The target is a bacterial glutathione-dependent formaldehyde-activating enzyme.

Target sequence: MKHYNCPYCHAYLNAAGYIALGVKKPHGNSGVILLSEEIGDYTTKINPKLDIHEGELTHFHCPSCTESLHLPSDERLVRILKTDSNGVEHTVIFSAINGERSTYLISDERQLTFGEHALKFMDPEWYLKL

Starting binder sequence: GESEEEIKEARRRFLEAMEEFMEALENGDEEDFFDFANRLFLEFIKIMAPAGYNPEYDEIATEFIDFLLGEDEDDVEKFIEAAKKIRKILLSLL

In silico complex, binder last:
């Protein structure tokens, strides 16, 4: 079973086969976005009334502790934790920009990249500042 | 991890949001309907998240998701039923 957790409070983020994260508009309602548990699958589901447009920077937070999940070094990137079936923990970094398909899976010993837009964030400076 | 107090607070917020939702339904207040449903789901996630995988909660989450992401009116009754299941559980813990 794939386990996803908040990097701050470690709350379990899996719900009904999705990763459930809080999203927020600057002057509007909060909502939930549902992401695929499969790395490289960019299917997302969101309440259509939140009206998030392609290219828009989406503001992600932990649904439990409400901490922002964006990287301090690059607000275009979101961080969560994944634990595989062997108990190995990875940092999952993905684009907060709606419609961008970029994912980085990082452990102590390796970094894997996924998605057709992955070259956009290949500057290692954000990684070194983790 | 979430503390026992944080889980109790999430339960209280769910019950409050449920009451507001039921009042909106009684008043025919369709404008706020999806906003209340999003709030209920967010509070339910806060209750669910510290427990880890739980198949009973996961099944109820599916009903919330079917409603929140469905564009048709047929899922309203499923959503209300799911919310009532959580409400019953939460009230039994008082």
């Amino acid at each position: 079973m794939k386990h996803y957790n908040c990097p701050y409070c470690h709350a379990y983020l899996n719900a009904a086969g999705y990763i459930a994260l809080g999203v927020k508009k600057p002057h509007g309602n909060s909502g939930v976005i549902l992401l695929s548990e499969e790395i490289g699958d960019y299917t997302t589901k969101i309440n259509p009334k939140l009206d998030i447009h392609e290219g828009e920077l989406t503001h992600f937070h932990c649904p439990s502790c409400t901490e922002s999940l964006h990287l301090p070094s690059d607000e275009r990137l979101v961080r969560i934790l994944k634990t595989d079936s062997n108990g190995v923990e990875h940092t999952v970094i993905f684009s907060a920009i709606n419609g961008e398909r970029s994912t980085y899976l990082i452990s102590d010993e390796r970094q894997l990249t996924f998605g057709e837009h992955a070259l956009k964030f290949m500057d290692p400076e954000w990684y070194l500042k983790l | 991890g979430e503390s026992e107090e944080e889980i109790k607070e999430a339960r209280r917020r769910f019950l409050e949001a449920m009451e507001e939702f039921m009042e909106a339904l009684e008043n025919g207040d369709e404008e706020d309907f999806f906003d209340f449903a999003n709030r209920l789901f967010l509070e339910f996630i806060k209750i669910m998240a510290p427990a880890g995988y739980n198949p009973e909660y996961d099944e109820i989450a599916t009903e919330f998701i079917d409603f929140l992401l469905g564009e048709d009116e047929d899922d309203v009754e499923k959503f209300i039923e799911a919310a009532k299941k959580i409400r019953k559980i939460l009230l039994s813990l008082l």

All structures here were computed, and every effect on binding is a prediction from those models, not a measurement.

The first design made the substitution Phe33→Met in the binder's second helix, where the phenylalanine had no lasting contact with the target. Predicted binding was essentially unchanged. Methionine found no partner either, and a hydrogen bond from binder Asp35 to target Asn29 disappeared at no evident cost. The starting binder remained the current lead.

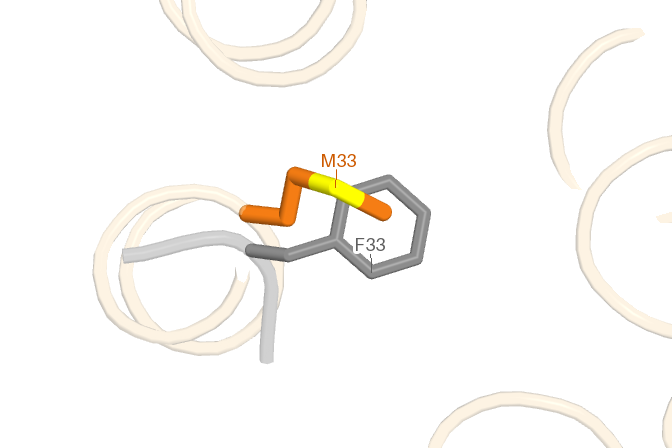
Phe33→Met, with the old side chain gray and the new one orange; target residues, blue in these close-ups, are too distant to appear. Dashes in these pictures mark polar contacts in a single prediction; the description keeps to bonds found in a majority of the models.

Leu42→Ile, Ala49→Ser and Leu68→Tyr came together. Leu42, in the second helix, had rested on target Val32. Ala49, in the following loop, had touched target Ala11 and shared a backbone hydrogen bond with Tyr12, while Leu68, in the third helix, had only grazed target Asn47 and Pro48. The combination was predicted to strengthen binding and became the current lead. Ile42 now lay against target Gly31, and Ser49 kept the backbone bond. Tyr68 settled against target Val32 and Asn47, hydrogen-bonding to the backbone of Val32 and, through its own backbone, to Asn47. A larger ring with a polar tip plausibly suited this partly polar surface, but no substitution could be credited alone.

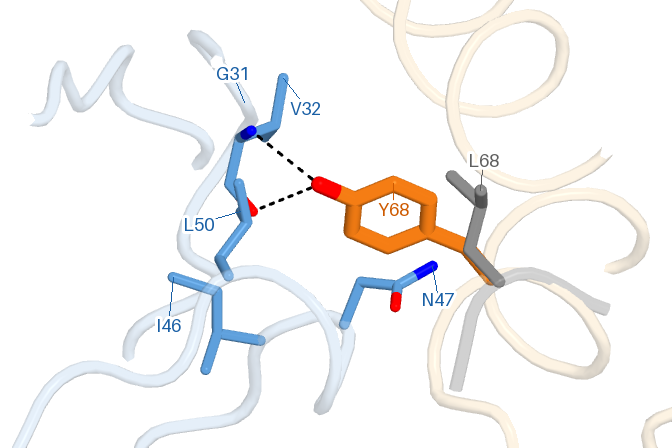
Leu68→Tyr with target Gly31, Val32, Ile46, Asn47 and Leu50.

Phe34→Tyr added a hydroxyl to a second-helix ring that lay among target Asn29, Asn47, Lys49 and Leu50. The models predicted about the same binding, so Phe34 stayed. Tyrosine kept only the Asn47 and Lys49 contacts, suggesting that either ring could serve and that the hydroxyl added little.

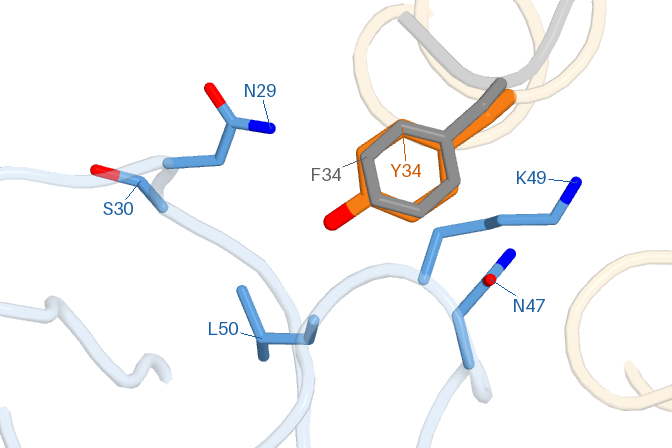
Phe34→Tyr among target Asn29, Ser30, Asn47, Lys49 and Leu50.

Ala37→Glu put an acid at a second-helix position that had not engaged the target. It was predicted to strengthen binding and was carried forward. Glu37 formed a salt bridge with target Lys49, and the pose shifted. The binder's N-terminus left target Cys9 and Ser64, with Gly1 now bonding backbone to backbone with target His10, and Glu2 touching target Ala11 and bonding to the backbone of Tyr12. Both the charge pairing and the new seating may have contributed.

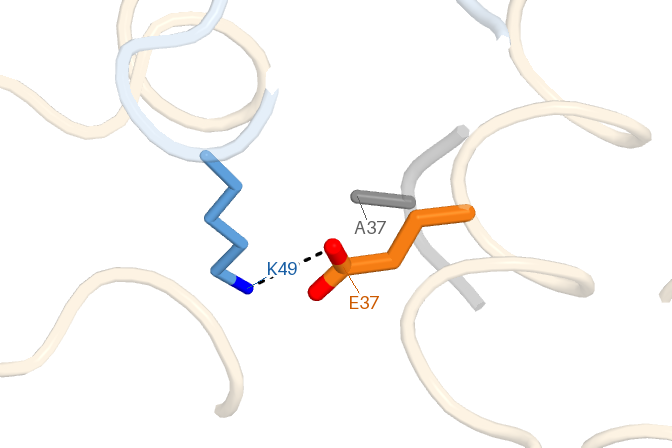
Ala37→Glu beside target Lys49.

Ala51→Val enlarged a residue in the loop after the second helix, where the alanine sat against target Tyr12. Binding was predicted to weaken, and the substitution was dropped. Valine lost the Tyr12 contact, the pose moved, and binder Gly1 and Glu2 gave up their hydrogen bonds to the target. A branched side chain was probably too bulky for this close approach.

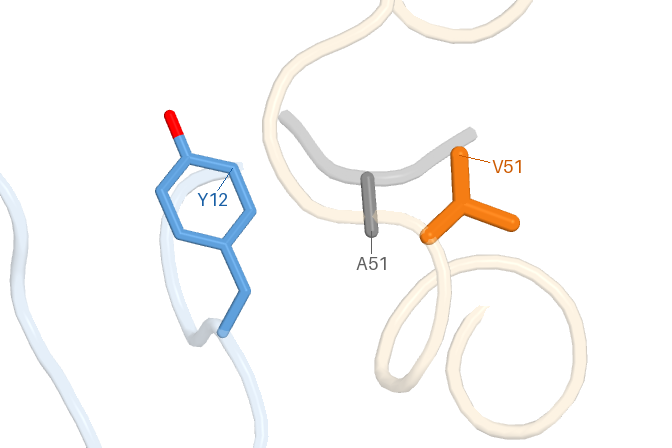
Ala51→Val near target Tyr12.

Gly1→Tyr replaced the N-terminal residue, whose backbone had bonded to that of target His10. This was predicted to weaken binding, so Gly1 was kept. The tyrosine found no stable resting place, and binder Glu2 came away from target Ala11 and Tyr12. Glycine's small size and flexibility may have let the terminus lie along that target loop.

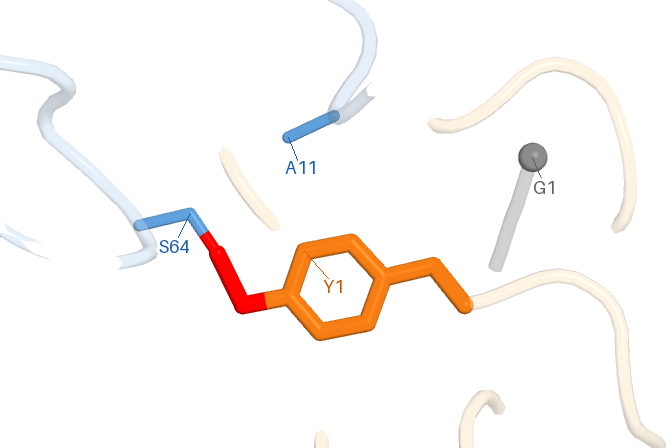
Gly1→Tyr with target Ala11 and Ser64, the old binder overlaid on the new pose.

In the third helix, Leu69→Gln made a polar residue of one that had leaned on target Lys45 and Ile46. The prediction was weaker binding, and the current lead stood. Glutamine retained both contacts and added a hydrogen bond to the Ile46 backbone, but the pose shifted and the salt bridge from binder Glu37 to target Lys49 broke. The new bond apparently did not repay the loss of a nonpolar side chain and the accompanying rearrangement.

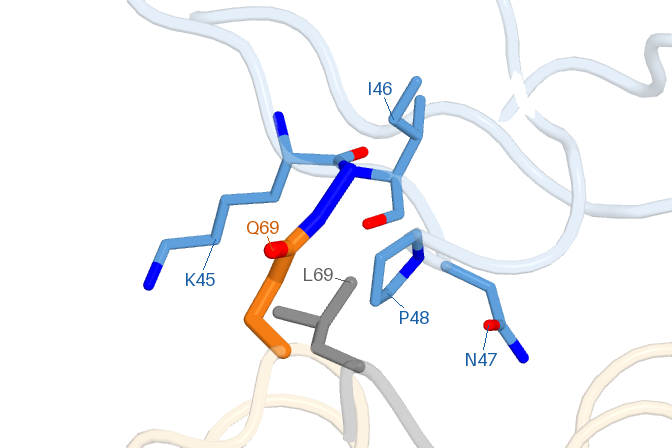
Leu69→Gln with target Lys45, Ile46, Asn47 and Pro48.

Ile65→Leu moved the branch point of a third-helix side chain that had rested against target Tyr18. It was predicted to weaken binding greatly and was not kept. Leucine actually reached more of the target, touching Ala16, Tyr18 and Leu34, but binder Ile45 lost target Ala15 and binder Glu2 lost target Tyr12. Isoleucine's shape may have mattered more to the overall fit than extra local contact did.

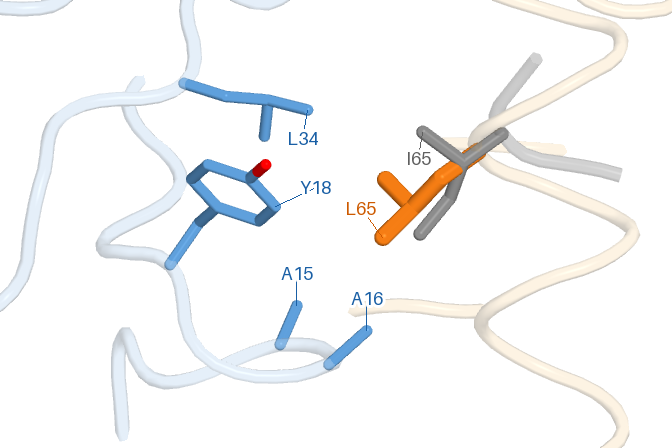
Ile65→Leu with target Ala15, Ala16, Tyr18 and Leu34.

Tyr68→Glu exchanged a ring for an acid at the position that lay against, and hydrogen-bonded to, target Val32 and Asn47. Predicted binding weakened sharply, so Tyr68 stayed. The complex could not be modelled reliably enough to assign new contacts. A charge beside nonpolar Val32 would probably be costly to bury, and glutamate could not supply the ring's broad surface.

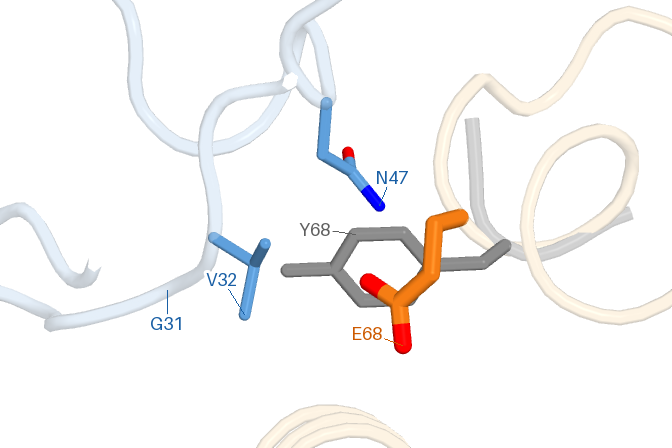
Tyr68→Glu with target Gly31, Val32 and Asn47.

Pro50→Phe altered a loop residue that had touched target Tyr12 and Asn14. It left predicted binding about level and was not adopted. The pose shifted and the phenylalanine met target Ser64 instead. Binder Ser49 and Tyr53 picked up contacts with target Tyr12 while the N-terminus let go, so gains and losses may have cancelled.

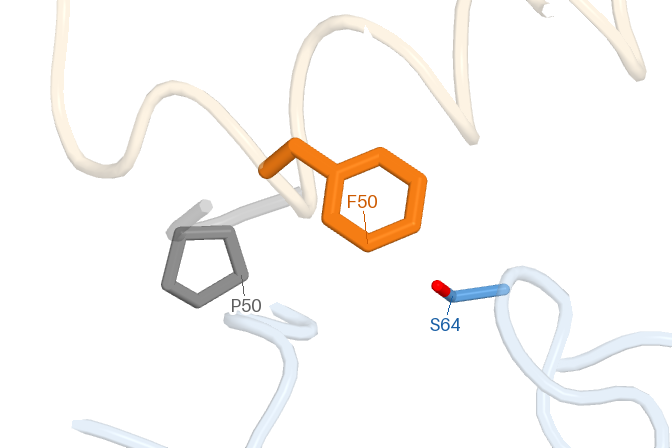
Pro50→Phe beside target Ser64, the old binder overlaid on the new pose.

Farther along that loop, Asn54→Val changed a residue with no regular partner on the target. The design was predicted to strengthen binding and took over as the current lead. Valine also stayed clear of the target, and a few contacts elsewhere faded, including that of binder Phe41 with target Leu34. The contacts did not explain the gain, though an effect on the loop's shape was possible.

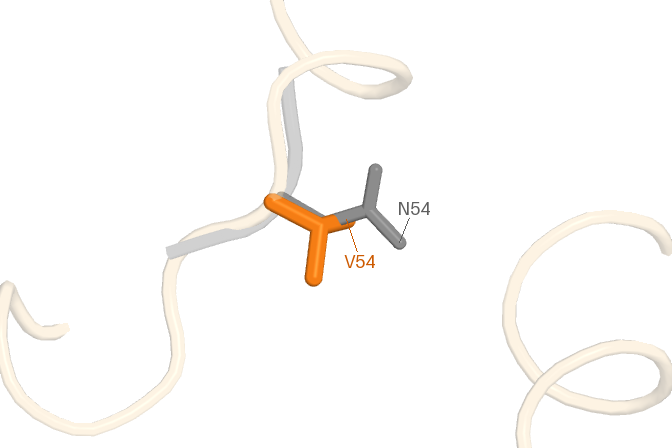
Asn54→Val, with no target residue near enough to draw.

Glu81→Lys reversed a charge in the fourth helix, at a position that did not touch the target. A large weakening of binding was predicted, and Glu81 was retained. Lysine made no contact either, and the only notable change was a regained hydrogen bond from binder Tyr68 to the backbone of target Val32. The interface offered no explanation; altered charge balance within the binder was one possibility.

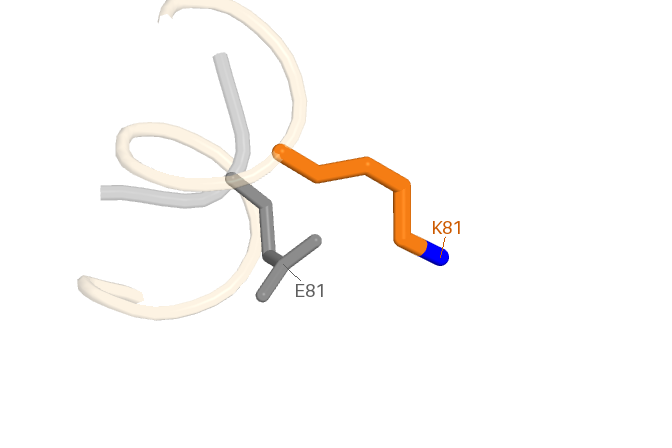
Glu81→Lys, with no target residue in range.

Ile45→Leu reshaped a second-helix residue nestled against target Ala15, Ala20 and Val32. It was predicted to weaken binding substantially and was set aside. Leucine held Ala20 and Val32 but lost Ala15, and the binder's N-terminus detached from target His10, Ala11 and Tyr12. This nonpolar patch seemed to select for side-chain shape as well as hydrophobicity.

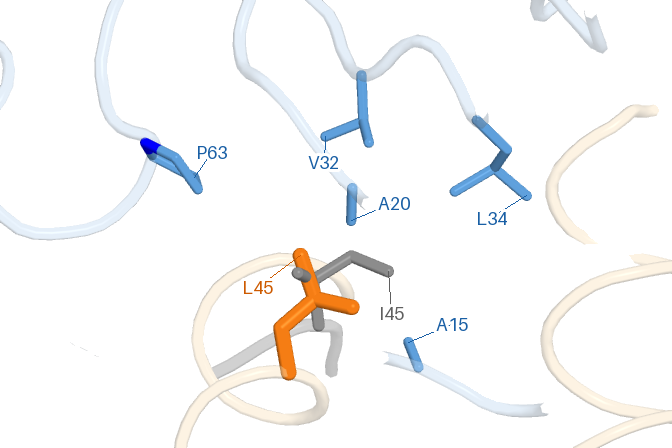
Ile45→Leu with target Ala15, Ala20, Val32, Leu34 and Pro63.

Arg39→Ile removed a charge from the second helix, where the arginine had no consistent contact with the target. The models predicted weaker binding, leaving the current lead in place. Isoleucine did not reach the target, but nearby packing changed: binder Ile42 gained target Val32 and Pro63, while binder Ile45 lost target Ala15 and Val32. Any effect was presumably indirect, perhaps through the seating of the helix.

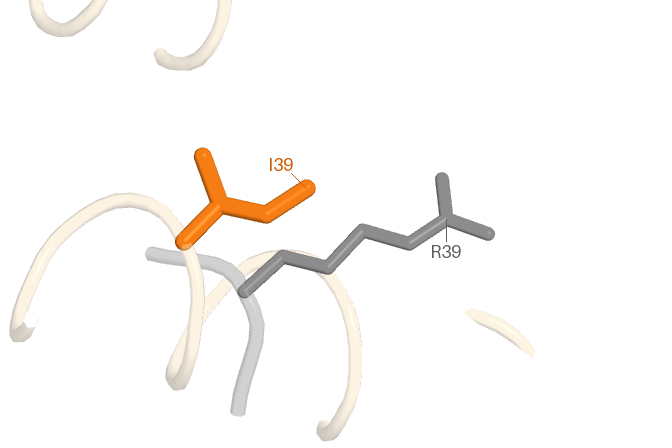
Arg39→Ile, with no target residue close enough to show.

Asp35→Thr changed a second-helix residue that by then only brushed target Asn29. Binding was predicted to weaken markedly, and Asp35 stayed. Threonine made no lasting contact, and the binder's N-terminal hydrogen bonds to the target were lost. So faint an original contact hardly explained the size of the effect; the lost charge or threonine's branching within a helix may have played a part.

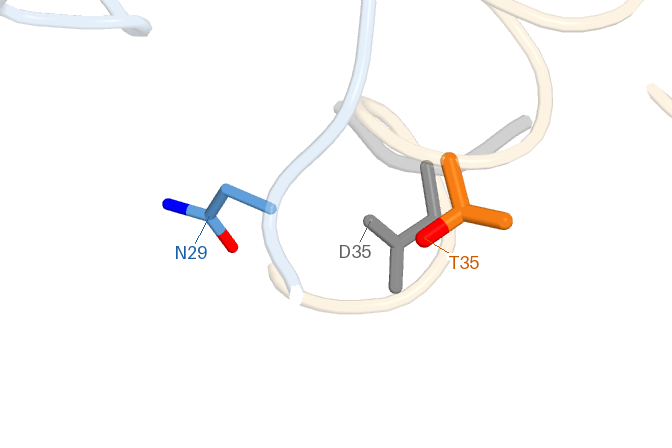
Asp35→Thr near target Asn29.

Phe41→Ile shrank a second-helix side chain that lay on target Val32. This was predicted to weaken binding and was not carried forward. Isoleucine still touched Val32, but binder Ile45, Pro50 and Ala51 lost target Ala15, Asn14 and Tyr12, respectively. The larger ring may have supported the spacing that those other contacts needed.

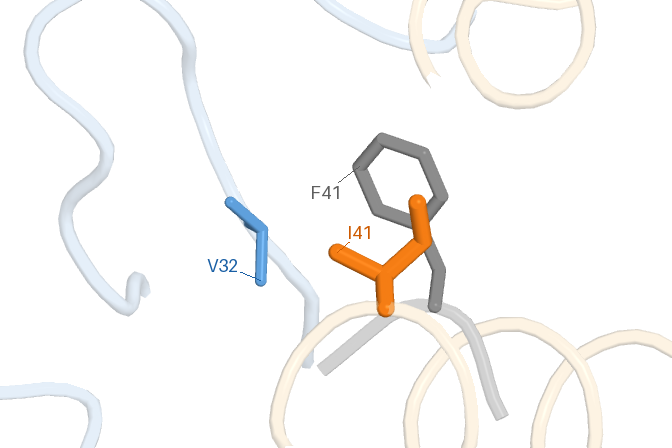
Phe41→Ile beside target Val32.

Asn38→Leu replaced a second-helix amide that had hydrogen-bonded to the backbone of target Ser30. The predicted result was much weaker binding, so Asn38 was kept. Leucine lay against target Ser30 and Gly31 but could not make that bond, and the binder's N-terminal contacts also went. Covering a polar backbone group without giving it a partner was a likely cost.

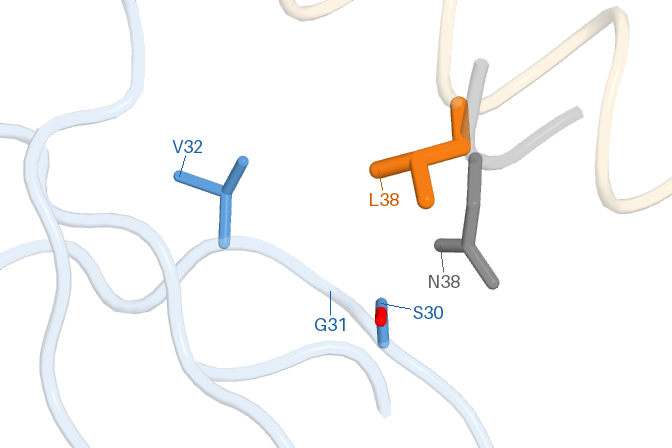
Asn38→Leu with target Ser30, Gly31 and Val32.

Glu2→Asp, Ile42→Val and Tyr68→Phe each trimmed a side chain. Glu2 had touched target Ala11 and bonded to the Tyr12 backbone, Ile42 had skimmed target Val32 and Pro63, and Tyr68 had leaned on target Asn47 and bonded to it through its own backbone. Together they were predicted to weaken binding and were not adopted. Asp2 kept the hydrogen bond but lost Ala11, and Val42 remained marginal. Phe68 only grazed Asn47, which binder Phe34 also lost. Looser packing around Asn47 was a plausible cause, although the three effects could not be separated.

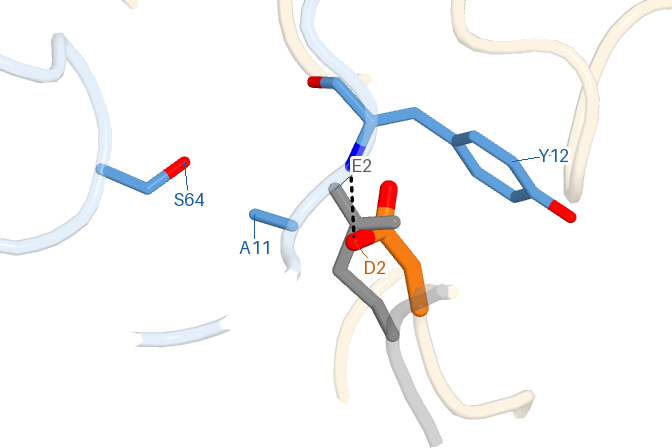
Glu2→Asp with target Ala11, Tyr12 and Ser64.

The best design overall was the one produced by Asn54→Val, which also carried Ala37→Glu, Leu42→Ile, Ala49→Ser and Leu68→Tyr. It was predicted to bind far more strongly than the starting binder, and its interface was modelled with confidence.

Final binder sequence: GESEEEIKEARRRFLEAMEEFMEALENGDEEDFFDFENRLFIEFIKIMSPAGYVPEYDEIATEFIDFYLGEDEDDVEKFIEAAKKIRKILLSLL

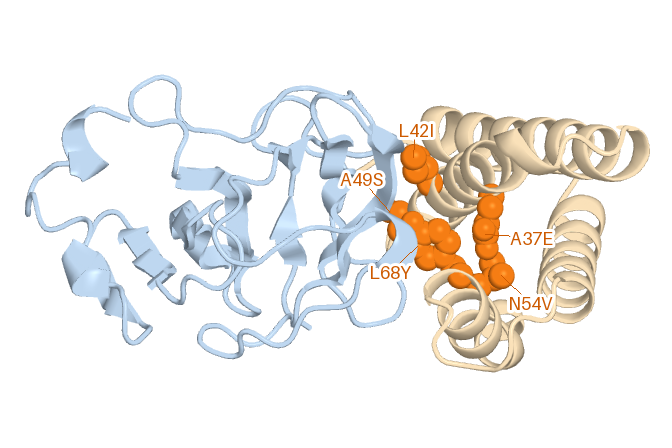
The final complex, with the target pale blue, the binder pale orange and the side chains that differ from the start as orange spheres.

The predictions favored a closely fitted nonpolar center: binder Phe41 on target Val32, Ile45 against target Ala15, Ala20 and Val32, and Ile65 against target Tyr18 and Leu34. Around target Asn47 and Lys49 they favored aromatic rings, with either phenylalanine or tyrosine at binder position 34 and tyrosine at 68. Nearby, nonpolar binder Leu69 suited target Lys45 and Ile46.

The favored polar features were binder Asn38 bonding to the backbone of target Ser30, and a Gly1–Glu2 terminus lying along target His10 to Tyr12, with small binder Ala51 also against Tyr12. Glutamate was preferred to alanine at binder position 37, although its salt bridge to target Lys49 was not a persistent contact in the final model. Binder Asp35, Arg39, Val54 and Glu81 were also favored, for reasons their contacts did not reveal.

On the binder, the predictions argued against leucine at 45 or 65, isoleucine in place of the ring at 41, added bulk at 1 or 51, an acid at 68, glutamine at 69 and a nonpolar replacement for Asn38.